User: The target is a histidine kinase from Pseudomonadota.

Target sequence: MHKLLDILASGIHDAKNQLFIAESIISAAEAAHGIPMGEARYAIEAAANRLSRTLTAYHLMRHDAAASITPTIVGDVCDEVMLAQRKHLAERGIDLNIDCQVFDEWPLDRDLVTDMLNNAVQNAGRFAGKAVQVSASTDDGWLCLRVDDDGPGFATLPPATGTGLMVAERLARLHHRHGRQGNLLLSNQGPLGGARFELRLP

Starting binder: QRRRRRYRLIIKRLLKEFERTLKKYEKNPKKYPNPEEFEIGVKYFNFFLKLAQKTKDEEKLEFAIYKLSQYRRFFKDFLR

In silico complex, binder last:
């Protein structure tokens, strides 16, 4: 059973990489020749993201998920999220702003944290009226990464069970330092009047 | 402007990591299962690097930097 699942996970990983290469070829052709291919790129990127989330869930269920903690410039994470999300949100009339007050490095898994923030921004964008903000600050030895929106907030707290939030909470807990463990906090009536997603990393 | 300075710093850091990636791959290319995929990745990293360096269009610049950031992750996954 586990050996079959490992074979399937390897196949999903390879398919994800092949989709990324295909998307890159399409993106390069669009940039070089001006042929609009946004729908194709979106579909490929969505498929690759689904495969990525499936692999993450598989590794968490196996208890073999591990964070690759490295010193990371926090602003680079915020900028990557901005570059990934701003155009899509702007097409829907939503401004995405970055307020990063952490100017140095922080030990974190750059890819996991970027994925968690991208997912939070995507969720915020579904319900925002005009604004989503990503912010970073420190508080008593914690790095605090936040996504705020101006929408109606979470309908329930805690939210109804969803794979995305459960995965994010477990990925936060992979960041363990100084006897502290990473944490995910969700709240309403944030600074923009809507929902707040807060990732706290030791 | 200050946004352009930030973008140049991001590109510089991505290039440093790319250089380390190439050195690691070139030490033992046969260690890795799909060397043709790595080499295609290098081709398109260089394409987007040139686009980022030459374009005057801010939207194209931002898109190119986004693609370069994705390649950092692609190469990391490939070399594990």
């Amino acid at each position: 059973m586990h050996k079959l699942l490992d074979i399937l996970a390897s196949g999903i990983h390879d398919a994800k990489n092949q989709l990324f290469i295909a998307e890159s070829i399409i993106s390069a052709a669009e940039a070089a020749h001006g042929i609009p291919m946004g729908e194709a790129r979106y579909a490929i990127e969505a498929a690759a993201n689904r495969l990525s989330r499936t692999l993450t869930a598989y590794h968490l269920m196996r208890h073999d998920a591990a964070a690759s903690i490295t010193p990371t410039i926090v602003g680079d994470v915020c900028d990557e999220v901005m570059l990934a999300q701003r155009k899509h949100l702007a097409e829907r009339g939503i401004d995405l702003n970055i307020d990063c007050q952490v100017f140095d490095e922080w030990p974190l898994d750059r890819d996991l944290v970027t994925d968690m923030l991208n997912n939070a921004v995507q969720n915020a964008g579904r319900f925002a009226g005009k604004a989503v903000q990503v912010s970073a600050s420190t508080d008593d030895g914690w790095l605090c990464l936040r996504v705020d929106d101006d929408g109606p907030g979470f309908a329930t707290l805690p939210p109804a069970t969803g794979t995305g939030l459960m995965v994010a909470e477990r990925l936060a807990r992979l960041h363990h330092r100084h006897g502290r463990q990473g944490n995910l906090l969700l709240s309403n009536q944030g600074p923009l009047g809507g929902a707040r997603f807060e990732l706290r990393l030791p | 402007q200050r946004r352009r300075r930030r973008y140049r710093l991001i590109i510089k850091r991505l290039l440093k990591e790319f250089e380390r990636t190439l050195k690691k791959y070139e030490k033992n290319p046969k260690k890795y299962p799909n060397p043709e995929e790595f080499e295609i990745g290098v081709k398109y990293f260089n394409f987007f690097l040139k686009l980022a360096q030459k374009t005057k269009d801010e939207e194209k610049l931002e898109f190119a930097i986004y693609k370069l950031s994705q390649y950092r992750r692609f190469f990391k996954d490939f070399l594990r």

Expert: All structures and binding outcomes here are computed predictions, with nothing measured experimentally.

User: What does I10L do in the binder's first helix?

Expert: Predicted binding is improved, and this mutant becomes the baseline. I10 rests against the target's D79, whereas leucine rests against D76. Both side chains are hydrophobic and equal in size, so the gain probably comes from shape.

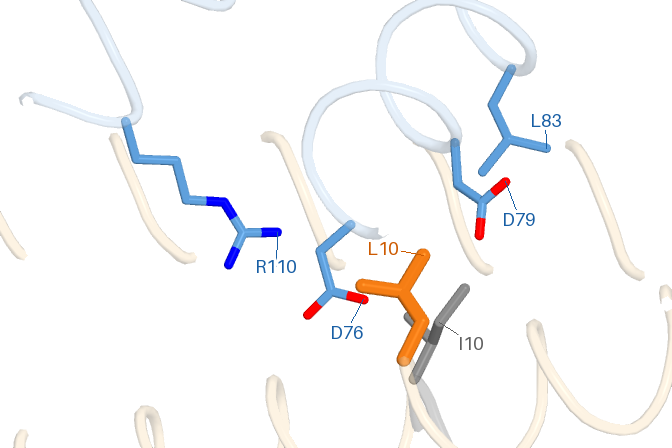
I10L near target D76 and D79, with the old side chain gray, the new one orange and target residues blue. These views use one predicted model apiece and draw its polar contacts as dashes; the text counts only contacts that most of the models share.

User: How about E59D with F74I, both in helix 3?

Expert: Predicted binding is essentially unchanged, so the baseline stays. The shorter acid at 59 switches its salt bridge from target K87 to R86. F74 lies against target N17, F20 and I21, while isoleucine keeps only F20. Binder I40, Q70 and Y71 also lose packing, but binder F78 reaches N17, perhaps compensating in part.

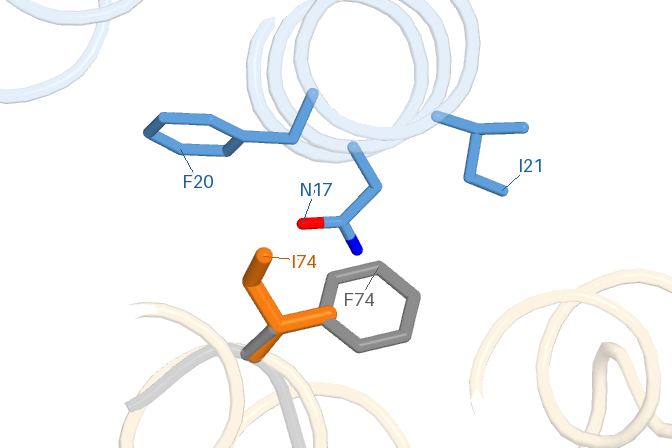
F74I with target N17, F20 and I21.

User: And R72Q with R73E, further along the same face of the binder?

Expert: Predicted binding is greatly reduced. Binder R72 and R73 form salt bridges with target D111 and D115, respectively, and both bridges disappear. E73 also puts a negative charge against D111. This acidic patch seems to favor positive partners, though the substitutions share the blame.

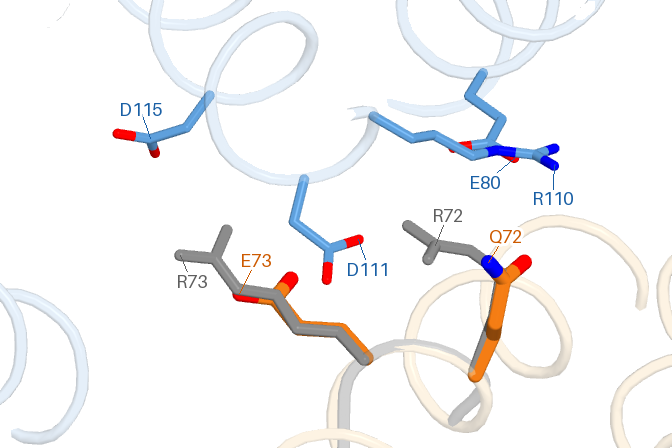
R72Q and R73E with target E80, R110, D111 and D115.

User: What about R72E alone?

Expert: It reduces predicted binding. Arginine pairs with target D111 despite lying beside the positive R110. Glutamate replaces that attraction with a likely repulsion from D111, and binder F74 loses touch with target I21.

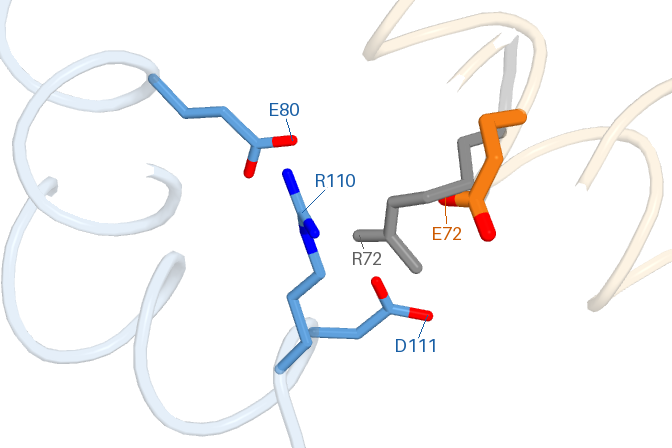
R72E with target E80, R110 and D111.

User: What happens with F63K and R72L in helix 3?

Expert: Predicted binding stays about the same, and neither is kept. K63 gives up phenylalanine's packing on target S27 and only grazes E30, while L72 has no lasting contact. The bridge to target D111 is therefore dispensable in this combination, for reasons the contacts leave unclear.

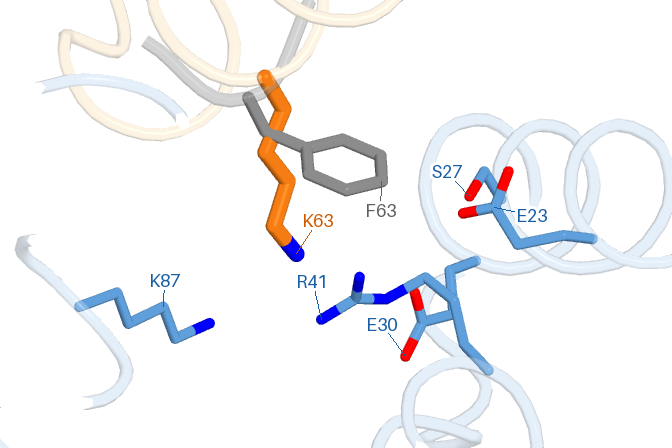
F63K with target E23, S27, E30 and R41.

User: And R72Q with R80N, at the binder's C-terminus?

Expert: This mutant has reduced predicted binding. Q72 loses the bridge to target D111, and N80 loses a faint contact with target H13. Removing positive charge near an acidic surface may hurt, but the tolerated mutant carrying R72L argues against blaming that bridge alone.

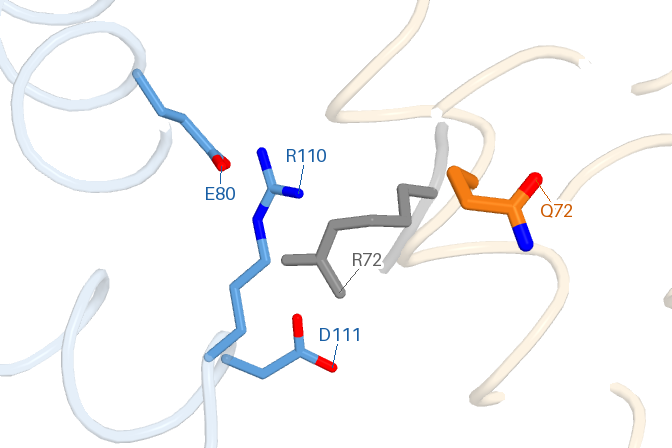
R72Q with target E80, R110 and D111.

User: How does L10F in helix 1 fare with R73N in helix 3?

Expert: Predicted binding is reduced. The bulkier F10 leaves target D76 and just brushes R110. The short, neutral N73 loses the bridge to target D115 and hardly reaches D111. Either loss could be responsible.

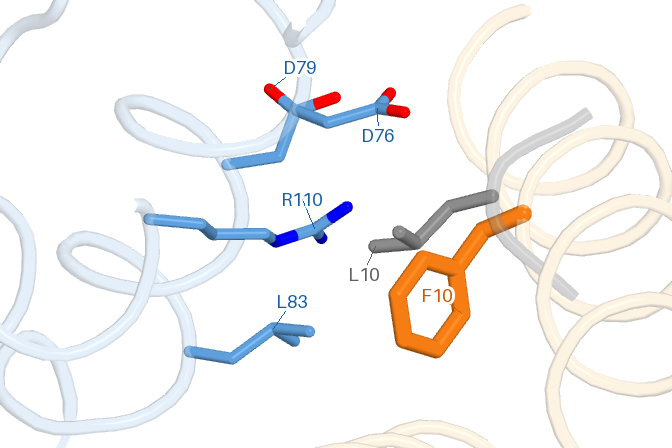
L10F with target D76, D79, L83 and R110.

User: What does K60P do, early in helix 3?

Expert: It leaves predicted binding about level and is not retained. Lysine only skims target A31, so little is lost when proline makes no contact, and binder E58 gains a bridge to target R86. Proline is often tolerated near the start of a helix.

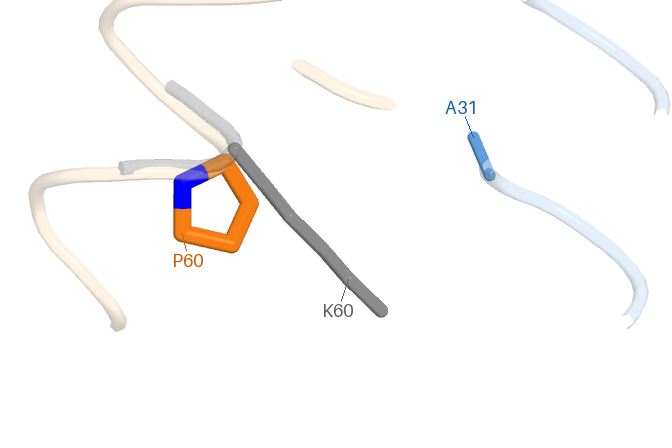
K60P with target A31.

User: What about adding a hydroxyl with F63Y?

Expert: Predicted binding is effectively unchanged, so F63 stays. Tyrosine keeps the packing on target S27 and adds hydrogen bonds to E23 and S27. These may merely replace bonds those groups would make with water.

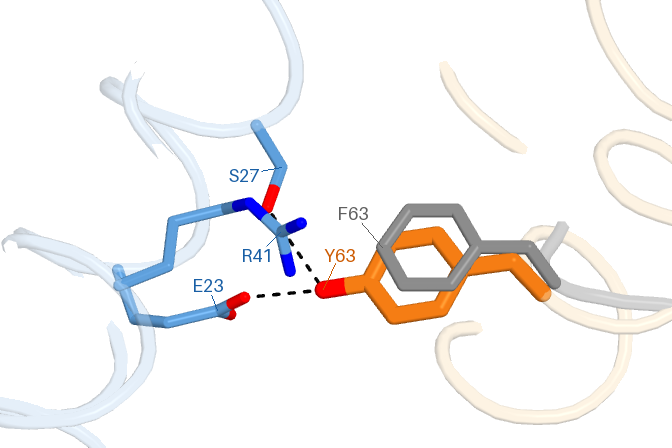
F63Y with target E23, S27 and R41.

User: And K67H, one helical turn along?

Expert: Again predicted binding holds steady, and the baseline stands. Lysine bridges to target E23 and both packs against and hydrogen-bonds to S24. Histidine instead hydrogen-bonds to E23 and S27 and leans on S27, apparently an even trade.

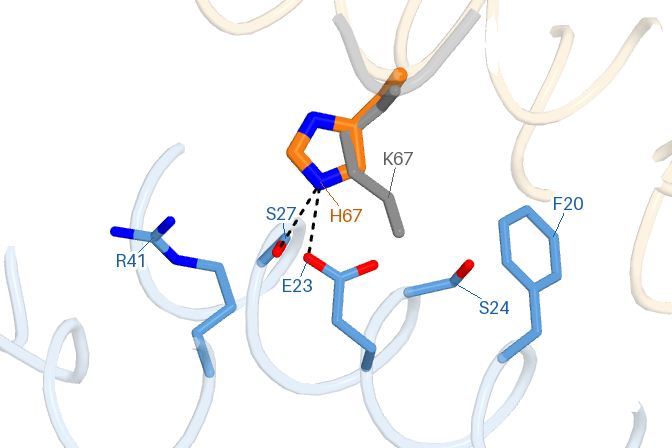
K67H with target E23, S24 and S27.

User: What does R13M do in helix 1?

Expert: Predicted binding is reduced. Binder R13 lies against target I73 and D76 and forms a salt bridge with D76. Methionine, long but uncharged, keeps none of this and only grazes R110. Binder L10 loses D76 too, suggesting that arginine helps seat this helix.

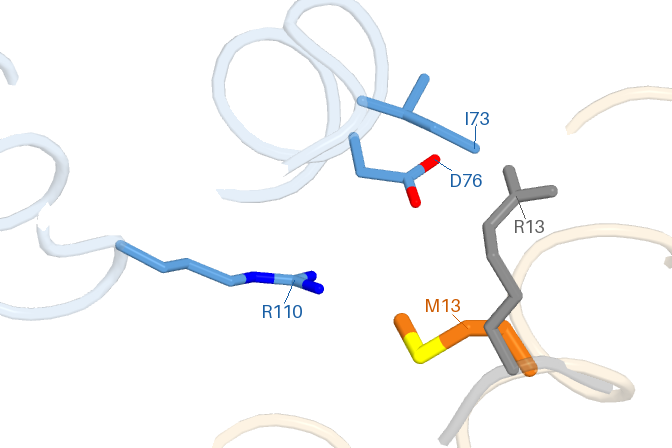
R13M with target I73, D76 and R110.

User: How about N46L in helix 2 with Y71L in helix 3?

Expert: The pair improves predicted binding, and both enter the baseline. Position 46 has no persistent target contact before or after. L71 keeps tyrosine's packing on target F20 but gives up its packing and hydrogen bond with S24. Binder K67 shifts from S24 to S27, and binder F63 meets target R41. Better seating could explain the gain, as could leucine's tendency to stabilize helices, but neither substitution can be credited alone.

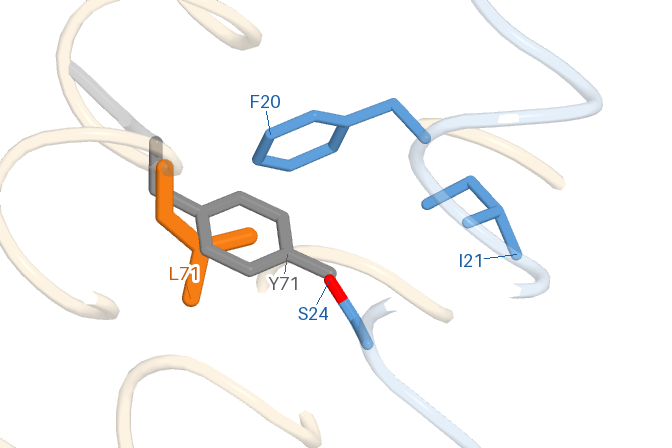
Y71L with target F20, I21 and S24.

User: What follows from Y66R, in the middle of helix 3?

Expert: Predicted binding is sharply reduced. Tyrosine covers target L83 and A84. Arginine keeps L83 and gains a bridge to E45, but loses A84 and sits near the target's positive R41. The bridge seemingly cannot make up for the lost ring and the repulsion.

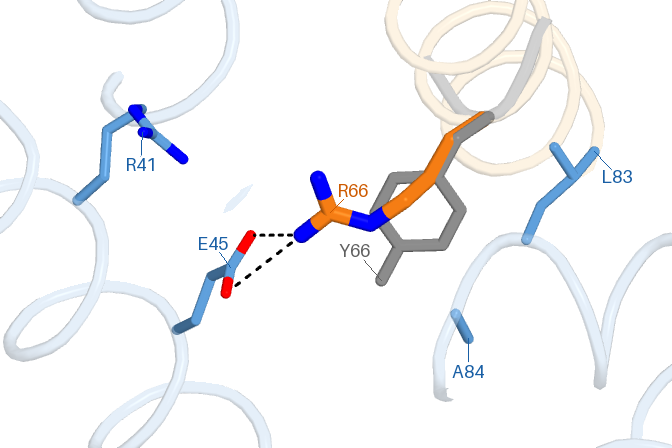
Y66R with target R41, E45, L83 and A84.

User: And R13H in helix 1?

Expert: There is a large reduction in predicted binding. Histidine still touches target I73 and hydrogen-bonds to D76, but the salt bridge is gone, and a new one from binder R6 to D76 does not rescue it. As with methionine, lost charge is a plausible cause, though the contacts don't explain why histidine fares worse.

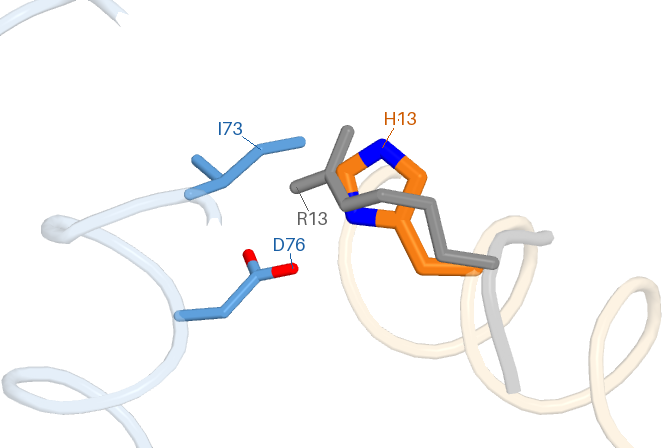
R13H with target I73 and D76.

User: What does S69A do in helix 3?

Expert: Predicted binding is improved, and A69 joins the baseline. Both residues sit against target E80, so no new contact accounts for it. Alanine favors helices more than serine does, and it may avoid burying an unpaired hydroxyl.

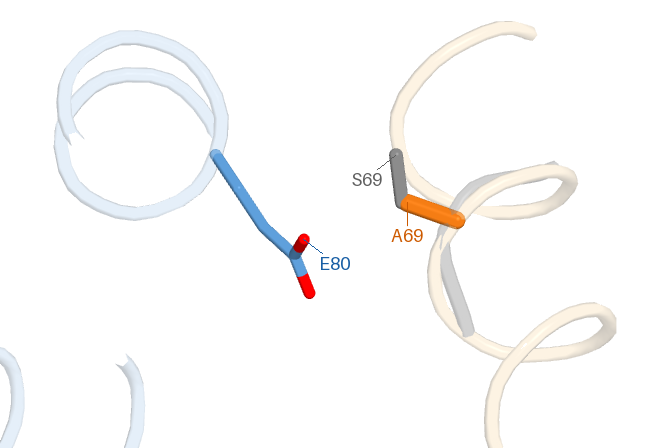
S69A with target E80.

User: How about T21N in helix 1 with P33K in the following loop?

Expert: Together they greatly reduce predicted binding. Neither original residue is in regular contact with the target, and nor is N21. K33 actually gains a hydrogen bond to target S10 and a salt bridge to D14. The contacts don't explain the drop, which might reflect a disturbed binder fold.

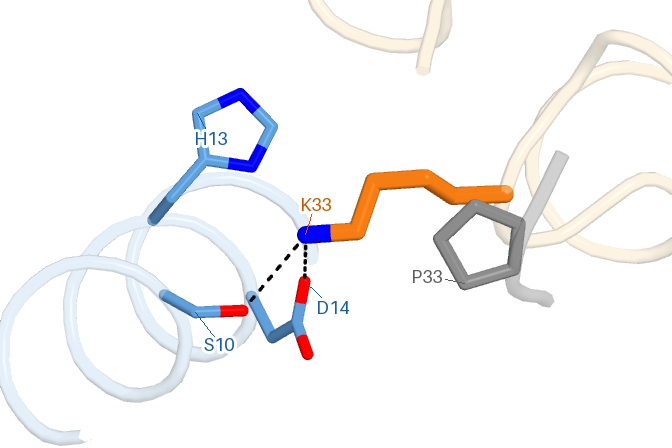
P33K with target S10, H13 and D14.

User: And Y44S in helix 2?

Expert: Predicted binding is much reduced. The tyrosine ring spreads over target S24, I25 and A28, and serine reaches none of them. This largely nonpolar patch appears to need a large side chain covering it.

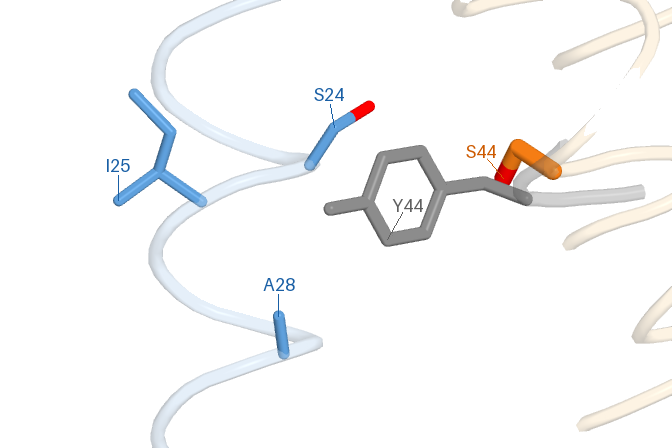
Y44S with target S24, I25 and A28.

User: What about R13Q in helix 1 combined with Y66R in helix 3?

Expert: Predicted binding is heavily reduced, and the binder cannot be placed reliably enough to describe new contacts. The substitutions remove the arginine that pairs with target D76 and the ring that covers L83 and A84, here also hydrogen-bonded to E45. Y66R is very damaging alone, so glutamine's share is unknown.

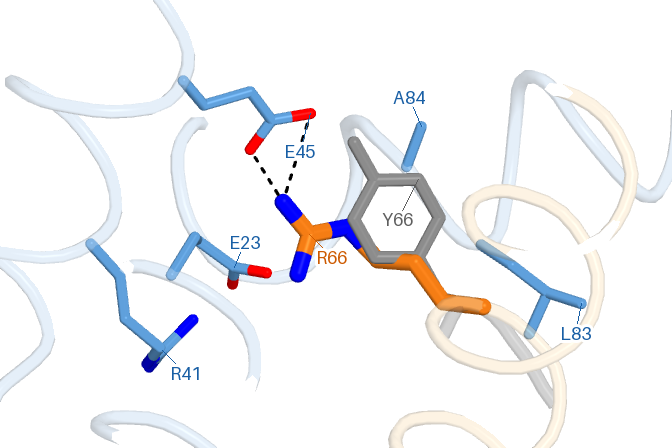
Y66R with target E23, R41, E45, L83 and A84.

User: Which design comes out best overall?

Expert: The baseline carrying I10L, N46L, S69A and Y71L. Its predicted binding is greatly improved over the start, and its interface is modelled with confidence.

Final binder: QRRRRRYRLLIKRLLKEFERTLKKYEKNPKKYPNPEEFEIGVKYFLFFLKLAQKTKDEEKLEFAIYKLAQLRRFFKDFLR

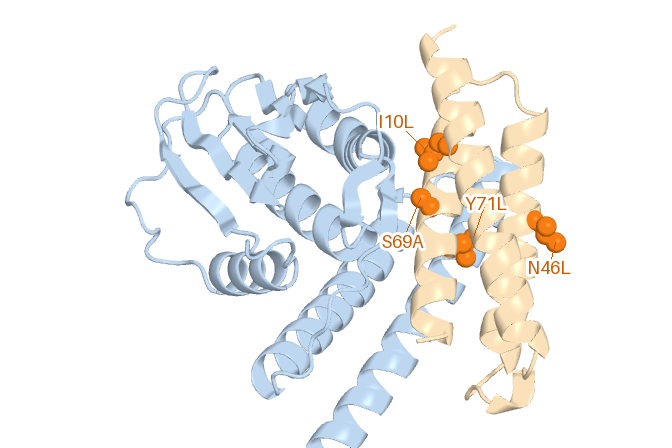
The final complex, with the target pale blue, the binder pale orange and side chains that differ from the start as orange spheres.

User: What does this target want from a binder?

Expert: The predictions favor aromatic packing flanked by complementary charges. The clearest preferences are binder Y44 over target S24, I25 and A28, binder Y66 over L83 and A84, and binder R13 pairing with D76. Positive side chains at binder 72 and 73 suit target D111 and D115, although R72 can be lost in one combination and R73 is only changed alongside other residues.

Modest nonpolar side chains are favored at binder 10, with leucine against target D76, and at 69, with alanine against E80. Leucine at 71, against target F20, is favored together with leucine at 46. Binder positions 59, 60, 63, 67 and 74 tolerate the substitutions tried.

The predictions argue against shrinking Y44 to serine, putting arginine at 66, replacing R13, placing acids beside target D111, or combining T21N with P33K. Extra hydrogen bonds and salt bridges do not by themselves bring better predicted binding.